The binder covers a mostly helical surface of Stage V sporulation protein S. One helix offers small side chains and ends in charged ones, another presents a tyrosine among polar and acidic neighbours, and an adjoining loop supplies an arginine.

Target sequence: MEVLKVSARSRSTAVAGAIAGVIREGNVAEVQAIGAGAVNQAVKAVAIARTYLEEDGIDIVCIPSFVEIDIDGQERTAVKLTVRRAS

Starting nanobody (VHH): QVQLQESGGGLVQAGGSLRLSCVASGRISSSNPMVWFRQAPGKERKFVAAIEDGRPSYAESVKGRFTISRDNAKNTVHLQMNSLKPEDTAVYYCHSLSLRTGKSYWGKGTQVTVSS

Numbering runs sequentially along each chain, not by an antibody scheme, and residues are the binder's unless marked as the target's. Every structure and outcome here is a computed view of the interface, with no laboratory measurement behind it.

At the start, CDR2 lies against target R11 to T13, with P33 of CDR1 also on target T13. V35, F37, H95 and W106 gather around target Y52. In the framework, F47 covers target T13, A14 and G17, while E44 and R45 meet target R24.

## Candidate 1: E52D and R55D

Under E52D and R55D, interaction with the target is predicted to be strongly disfavoured. In the starting CDR2, E52 hydrogen-bonds to target S12 and T13, and R55 sits near the like charge of target R11. An acid at 55 looks complementary, yet the variant cannot be placed reliably on the target. Shortening E52 may strain its hydrogen bonds, though either swap could be responsible. The starting design remains the current lead.

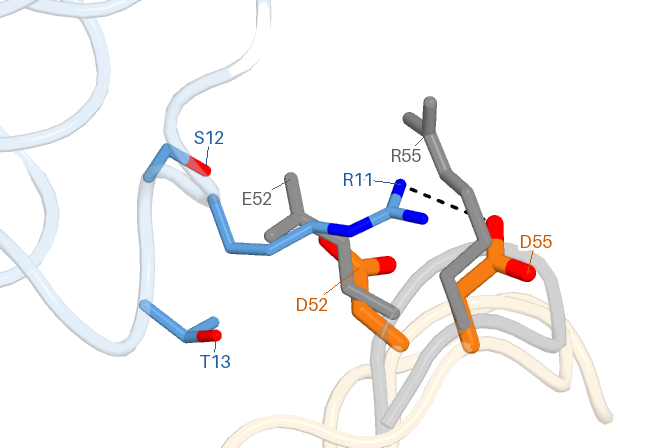
E52D and R55D near target R11, S12 and T13, with old side chains gray, new ones orange and target residues blue. Here and below, any dashes link polar atoms that lie close in one sampled model; the text counts only contacts that most of the models share.

## Candidate 2: D53E and H95F

When you put D53E and H95F into the binder, predicted affinity rises. In CDR3, H95 touches target Y52, whereas F95 reaches target T51 as well. Neither acid at CDR2 position 53 holds a consistent contact. A less polar ring beside the tyrosine is the likelier explanation, although the swaps are not separated. Both enter the current lead.

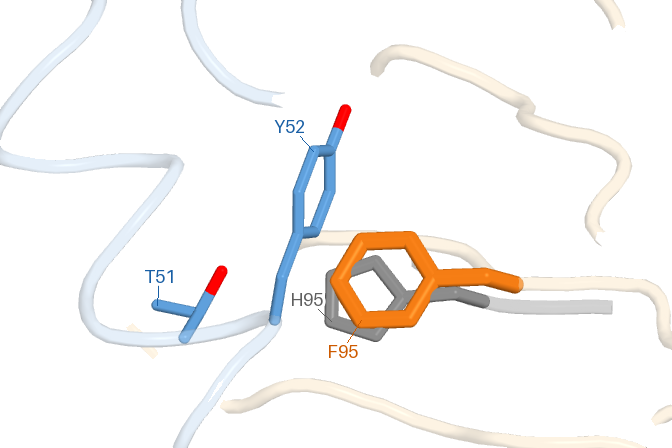
H95F beside target T51 and Y52.

## Candidate 3: R55I

All told, the R55I variant is predicted to bind more strongly. Isoleucine keeps this CDR2 position against target R11 without the opposing positive charge. It probably relieves repulsion while offering a nonpolar surface to the arginine's hydrocarbon stem. The gain belongs to this one swap, which joins the current lead.

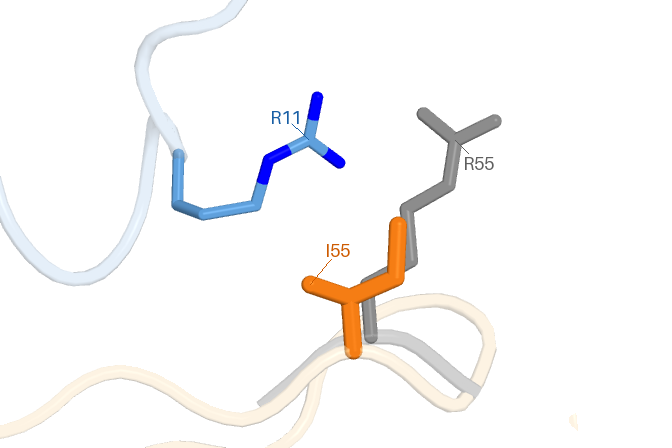
R55I next to target R11.

## Candidate 4: I55E and F95H

With I55E and F95H, the modelled interaction is disfavoured. E55 stays against target R11 and adds a salt bridge to it, while H95 keeps target Y52 but loses target T51. Elsewhere, E52 pairs with target K44 and S104 meets target T51. The new charge pairs apparently fail to repay the loss of nonpolar side chains at one or both positions. Neither swap is kept.

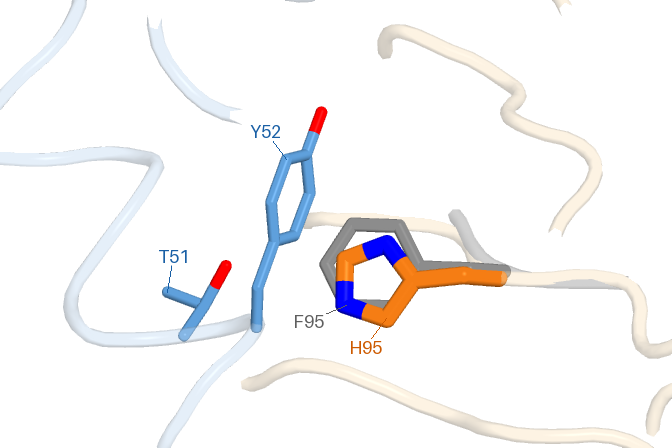
F95H with target T51 and Y52.

## Candidate 5: V35M

Putting V35M into the binder makes predicted affinity fall sharply. V35, in CDR1, rests against target Y52, and with methionine there no dependable complex emerges. Since F37, F95 and W106 also surround that tyrosine, the longer side chain probably lacks room. The current lead keeps valine.

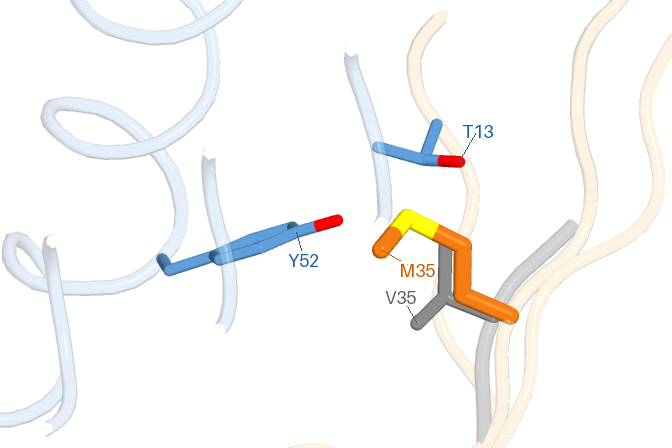
V35M laid onto the earlier design's pose, with target T13 and Y52.

## Candidate 6: P33D and L97K

Taken together, P33D and L97K are expected to make binding much weaker. In the current lead, P33 of CDR1 touches target T13 and L97 of CDR3 touches target I48. The variant's placement is too uncertain to give new contacts. Both swaps put a charge into a nonpolar contact, where shedding water is plausibly costly. Both are dropped.

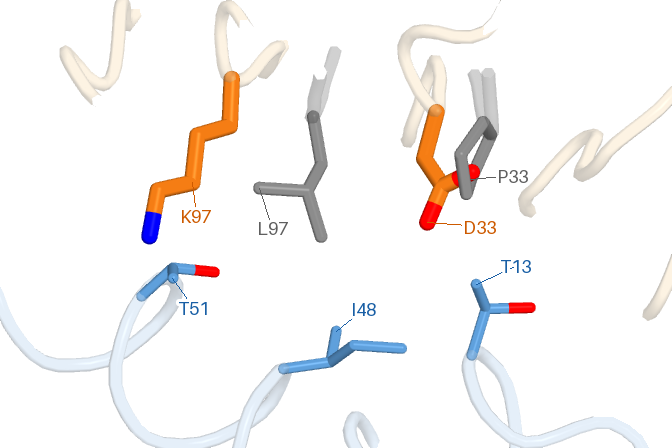
P33D and L97K with target T13, I48 and T51.

## Candidate 7: A50G and S104T

Under A50G and S104T, the computed interaction is heavily disfavoured. A50 in CDR2 lies against target T13, while S104 in CDR3 only grazes target T51 and E54. The variant has no well-defined binding position. Glycine removes a methyl group and loosens the backbone, and threonine adds a branch, but these modest contacts do not explain so large a loss. The current lead stands.

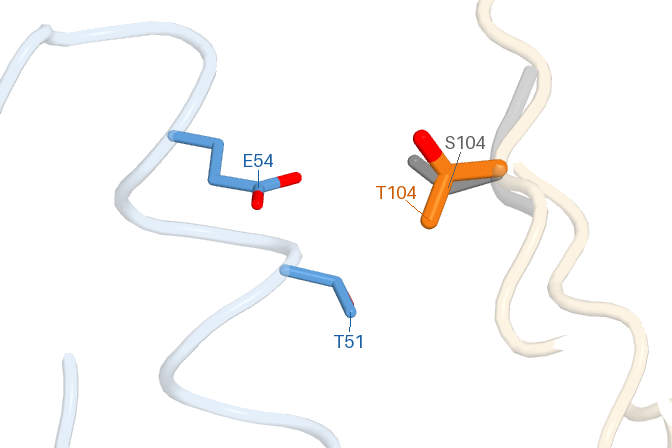
S104T near target T51 and E54.

## Candidate 8: S57Y and S104A

When S57Y and S104A go into the binder, predicted affinity drops steeply. S57 in CDR2 sits against target R11, and S104 is marginal to target T51 and E54. No trustworthy arrangement is found after the swaps. A tyrosine ring may crowd the target's loop, though the lost hydroxyl at 104 could also matter. Both serines stay.

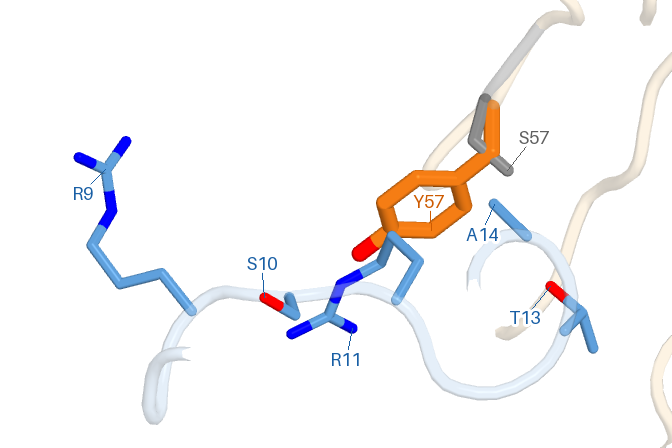
S57Y superimposed on the earlier design's pose, with target R9, S10, R11, T13 and A14.

## Candidate 9: N32D and P33A

Overall, the N32D and P33A variant is modelled as binding more strongly. In CDR1, position 32 has no lasting target contact before or after, and A33 only brushes target T13, where proline rested. A50 also eases off target T13, while L99 in CDR3 gains target I48. Removing proline may let the binder settle differently, but the added charge could contribute too. Both swaps pass into the current lead.

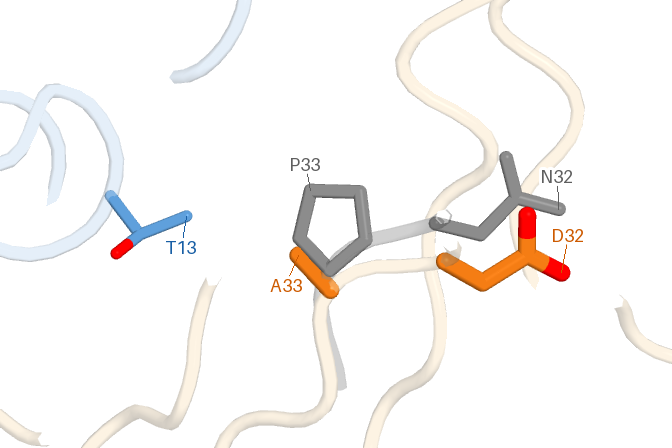
P33A and N32D with target T13.

## Candidate 10: S57V and L97G

With S57V and L97G, interaction is expected to be strongly disfavoured. S57 meets target R11 and L97 meets target I48 in the current lead, but the variant cannot be positioned with confidence. Glycine removes a hydrophobic side chain from CDR3, and valine replaces a small polar group in CDR2 with a branched one. Either could be harmful, and neither is retained.

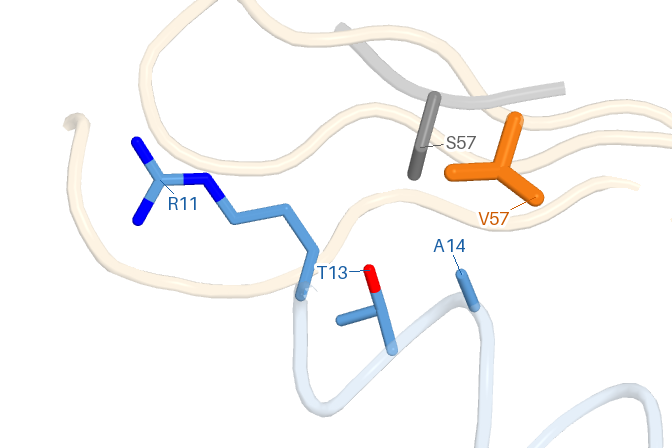
S57V beside target R11, T13 and A14.

## Candidate 11: S57W and F95M

When you introduce S57W and F95M, predicted affinity falls a long way. W57 keeps target R11 and adds target A14, and M95 touches target Y52 as phenylalanine does. However, E52 loses its close fit against target T13. Tryptophan may displace CDR2, or methionine may match the tyrosine less well than a ring. An added contact is no guarantee of improvement, and the current lead is unchanged.

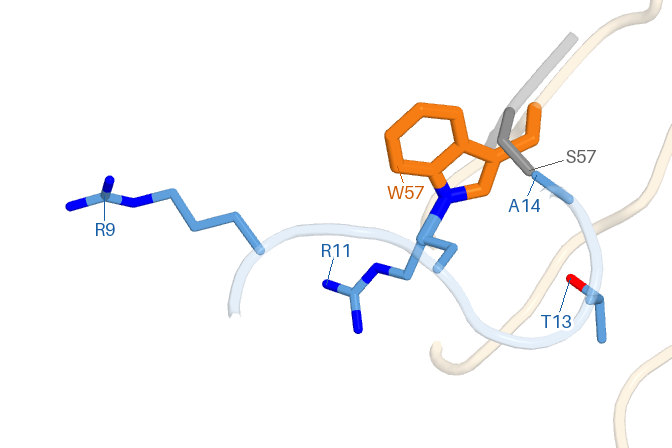
S57W among target R9, R11, T13 and A14.

## Candidate 12: A50L and E52L

All told, the A50L and E52L variant is predicted to bind far more weakly. In the current lead's CDR2, A50 is just within reach of target T13, while E52 hydrogen-bonds to the side chains and backbone of target S12 and T13. The variant yields no reliable complex. A leucine side chain cannot make those bonds, and extra bulk at 50 may compound the loss. Both swaps are discarded.

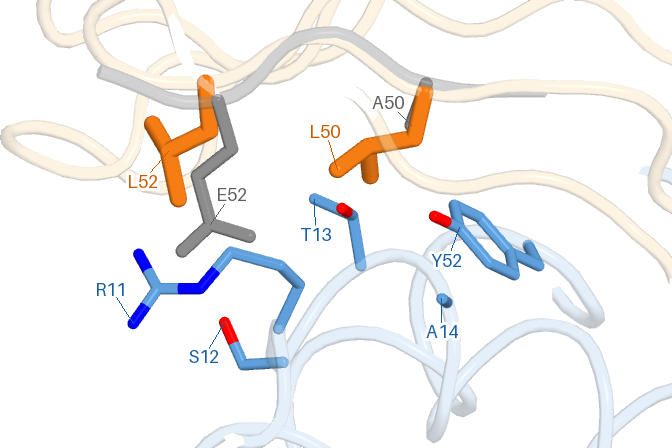
E52L and A50L laid onto the earlier design's pose, with target R11, S12, T13, A14 and Y52.

## Candidate 13: A33P and I55D

Under A33P and I55D, the modelled interaction is disfavoured. P33 and A50 close back onto target T13, and D55 adds a salt bridge to its contact with target R11. Meanwhile, L97 and L99 both lose target I48. This roughly reverses the shift in candidate 9, suggesting that proline draws CDR3 away from a useful contact, although the acid may share the blame. The current lead keeps A33 and I55.

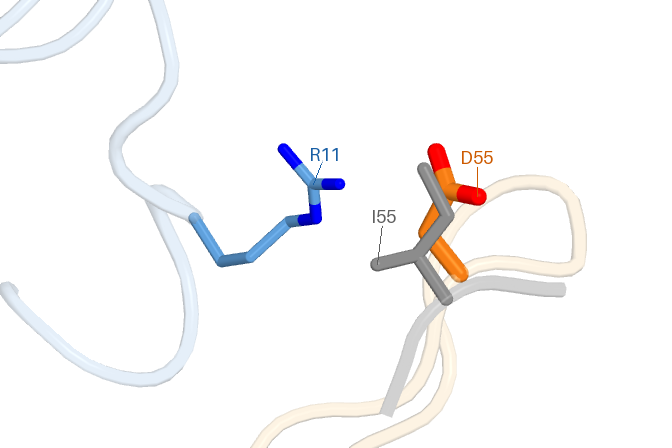
I55D next to target R11.

## Candidate 14: E53D and L97I

When you put E53D and L97I into the binder, predicted affinity roughly holds. Either acid at 53 only skims target R11. I97 keeps leucine's contact with target I48 and adds target T51, and V35 picks up target T13. Both swaps preserve side-chain character, which may be why so little changes. With no clear gain, neither is carried forward.

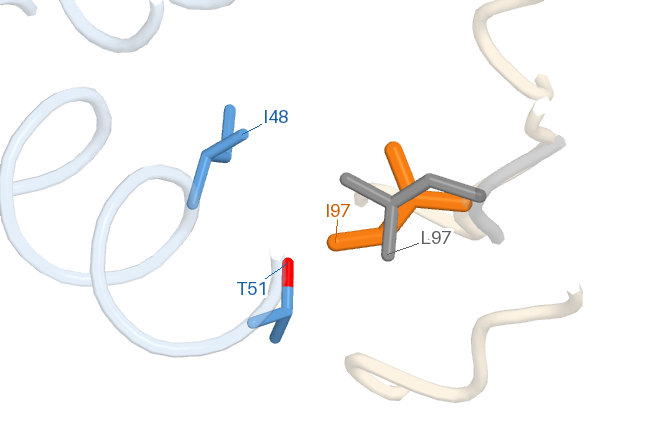
L97I beside target I48 and T51.

## Candidate 15: F95S and L97F

Together, F95S and L97F give much weaker predicted binding. In the current lead, F95 lies against target Y52 and L97 against target I48, whereas the variant finds no settled position. Serine probably leaves a gap beside the tyrosine, and a rigid ring further along CDR3 may fit poorly. Both swaps are set aside.

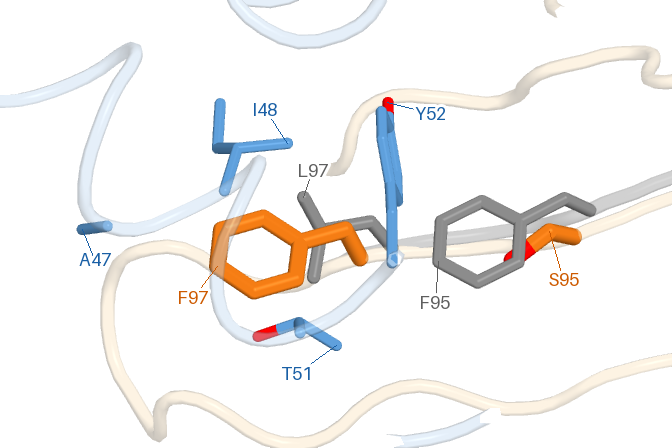
L97F and F95S with target A47, I48, T51 and Y52.

## Candidate 16: E52D and L97M

Under E52D and L97M, interaction with the target is predicted to be favoured. D52 gives up glutamate's hydrogen bonds to target S12 and to the backbone of target T13, but still touches and hydrogen-bonds to that threonine. It also gains a salt bridge and a backbone hydrogen bond with target R11. M97 retains target I48 and extends to target T51. In the framework, R45 settles against target R24 and K46 pairs with target E25.

Neither swap can be credited alone, and both join the current lead. E52D also appears in the much poorer candidate 1, so either R55D drives that loss or the shorter acid depends on its surroundings.

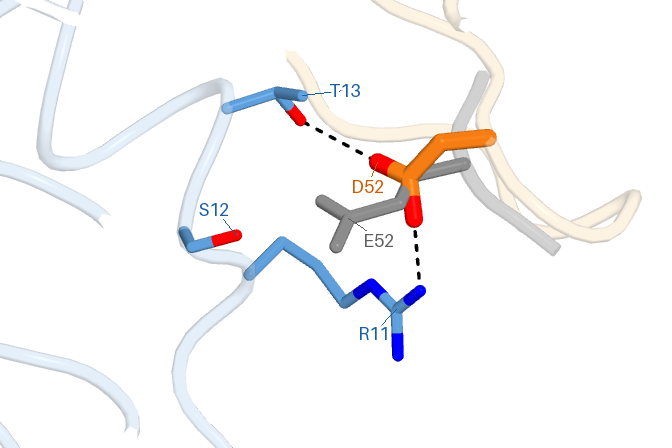
E52D near target R11, S12 and T13.

## Candidate 17: V35Y and L99A

When V35Y and L99A go into the binder, computed affinity falls sharply. V35 touches target Y52 and L99 touches target I48 beforehand, and the variant's placement is unresolved. Crowding at 35 would agree with V35M, while trimming 99 may also cost a hydrophobic contact. The current lead stays as it is.

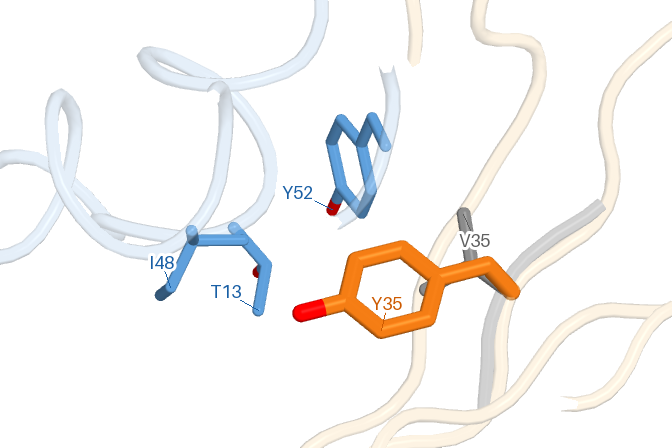
V35Y overlaid on the earlier design's pose, with target T13, I48 and Y52.

## What the target wants

The best design is candidate 16, which carries N32D, P33A, E52D, D53E, R55I, H95F and L97M and is predicted to bind far better than the start.

Final sequence: QVQLQESGGGLVQAGGSLRLSCVASGRISSSDAMVWFRQAPGKERKFVAAIDEGIPSYAESVKGRFTISRDNAKNTVHLQMNSLKPEDTAVYYCFSMSLRTGKSYWGKGTQVTVSS

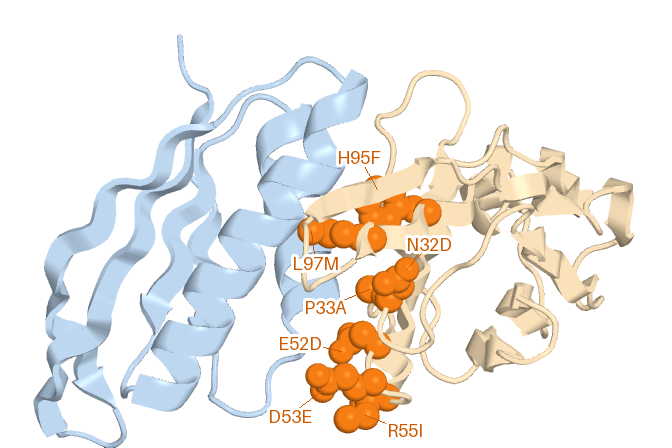
The whole final complex, with the target pale blue, the binder pale orange and side chains that differ from the start as orange spheres.

The predictions favour a close, nonpolar surround for target Y52, made of a compact V35 and the aromatic F37, F95 and W106. Beside it, target I48 suits hydrophobic, non-aromatic side chains: leucine, isoleucine or methionine at 97, and leucine at 99. The contact from 99 appears when D32 and A33 arrive together.

At target R11 to T13, they favour an acid at 52 that can hydrogen-bond, isoleucine over arginine at 55, and a small serine at 57. In the final model, D52 and E53 supply the salt bridges to target R11. The framework completes the interface, with F47 over target A14 and G17, E44 and R45 at target R24, and K46 opposite target E25.

The clearest things to avoid, each supported by a single swap, are a longer side chain at 35 and a positive charge at 55. Paired swaps argue less directly against enlarging 57, removing the acid at 52 or the ring at 95, replacing A50 or S104, and putting lysine, glycine or phenylalanine at 97. Every candidate with an acid at 55 also fares worse, always alongside another swap, so a modelled salt bridge there is not enough reason to expect tighter binding.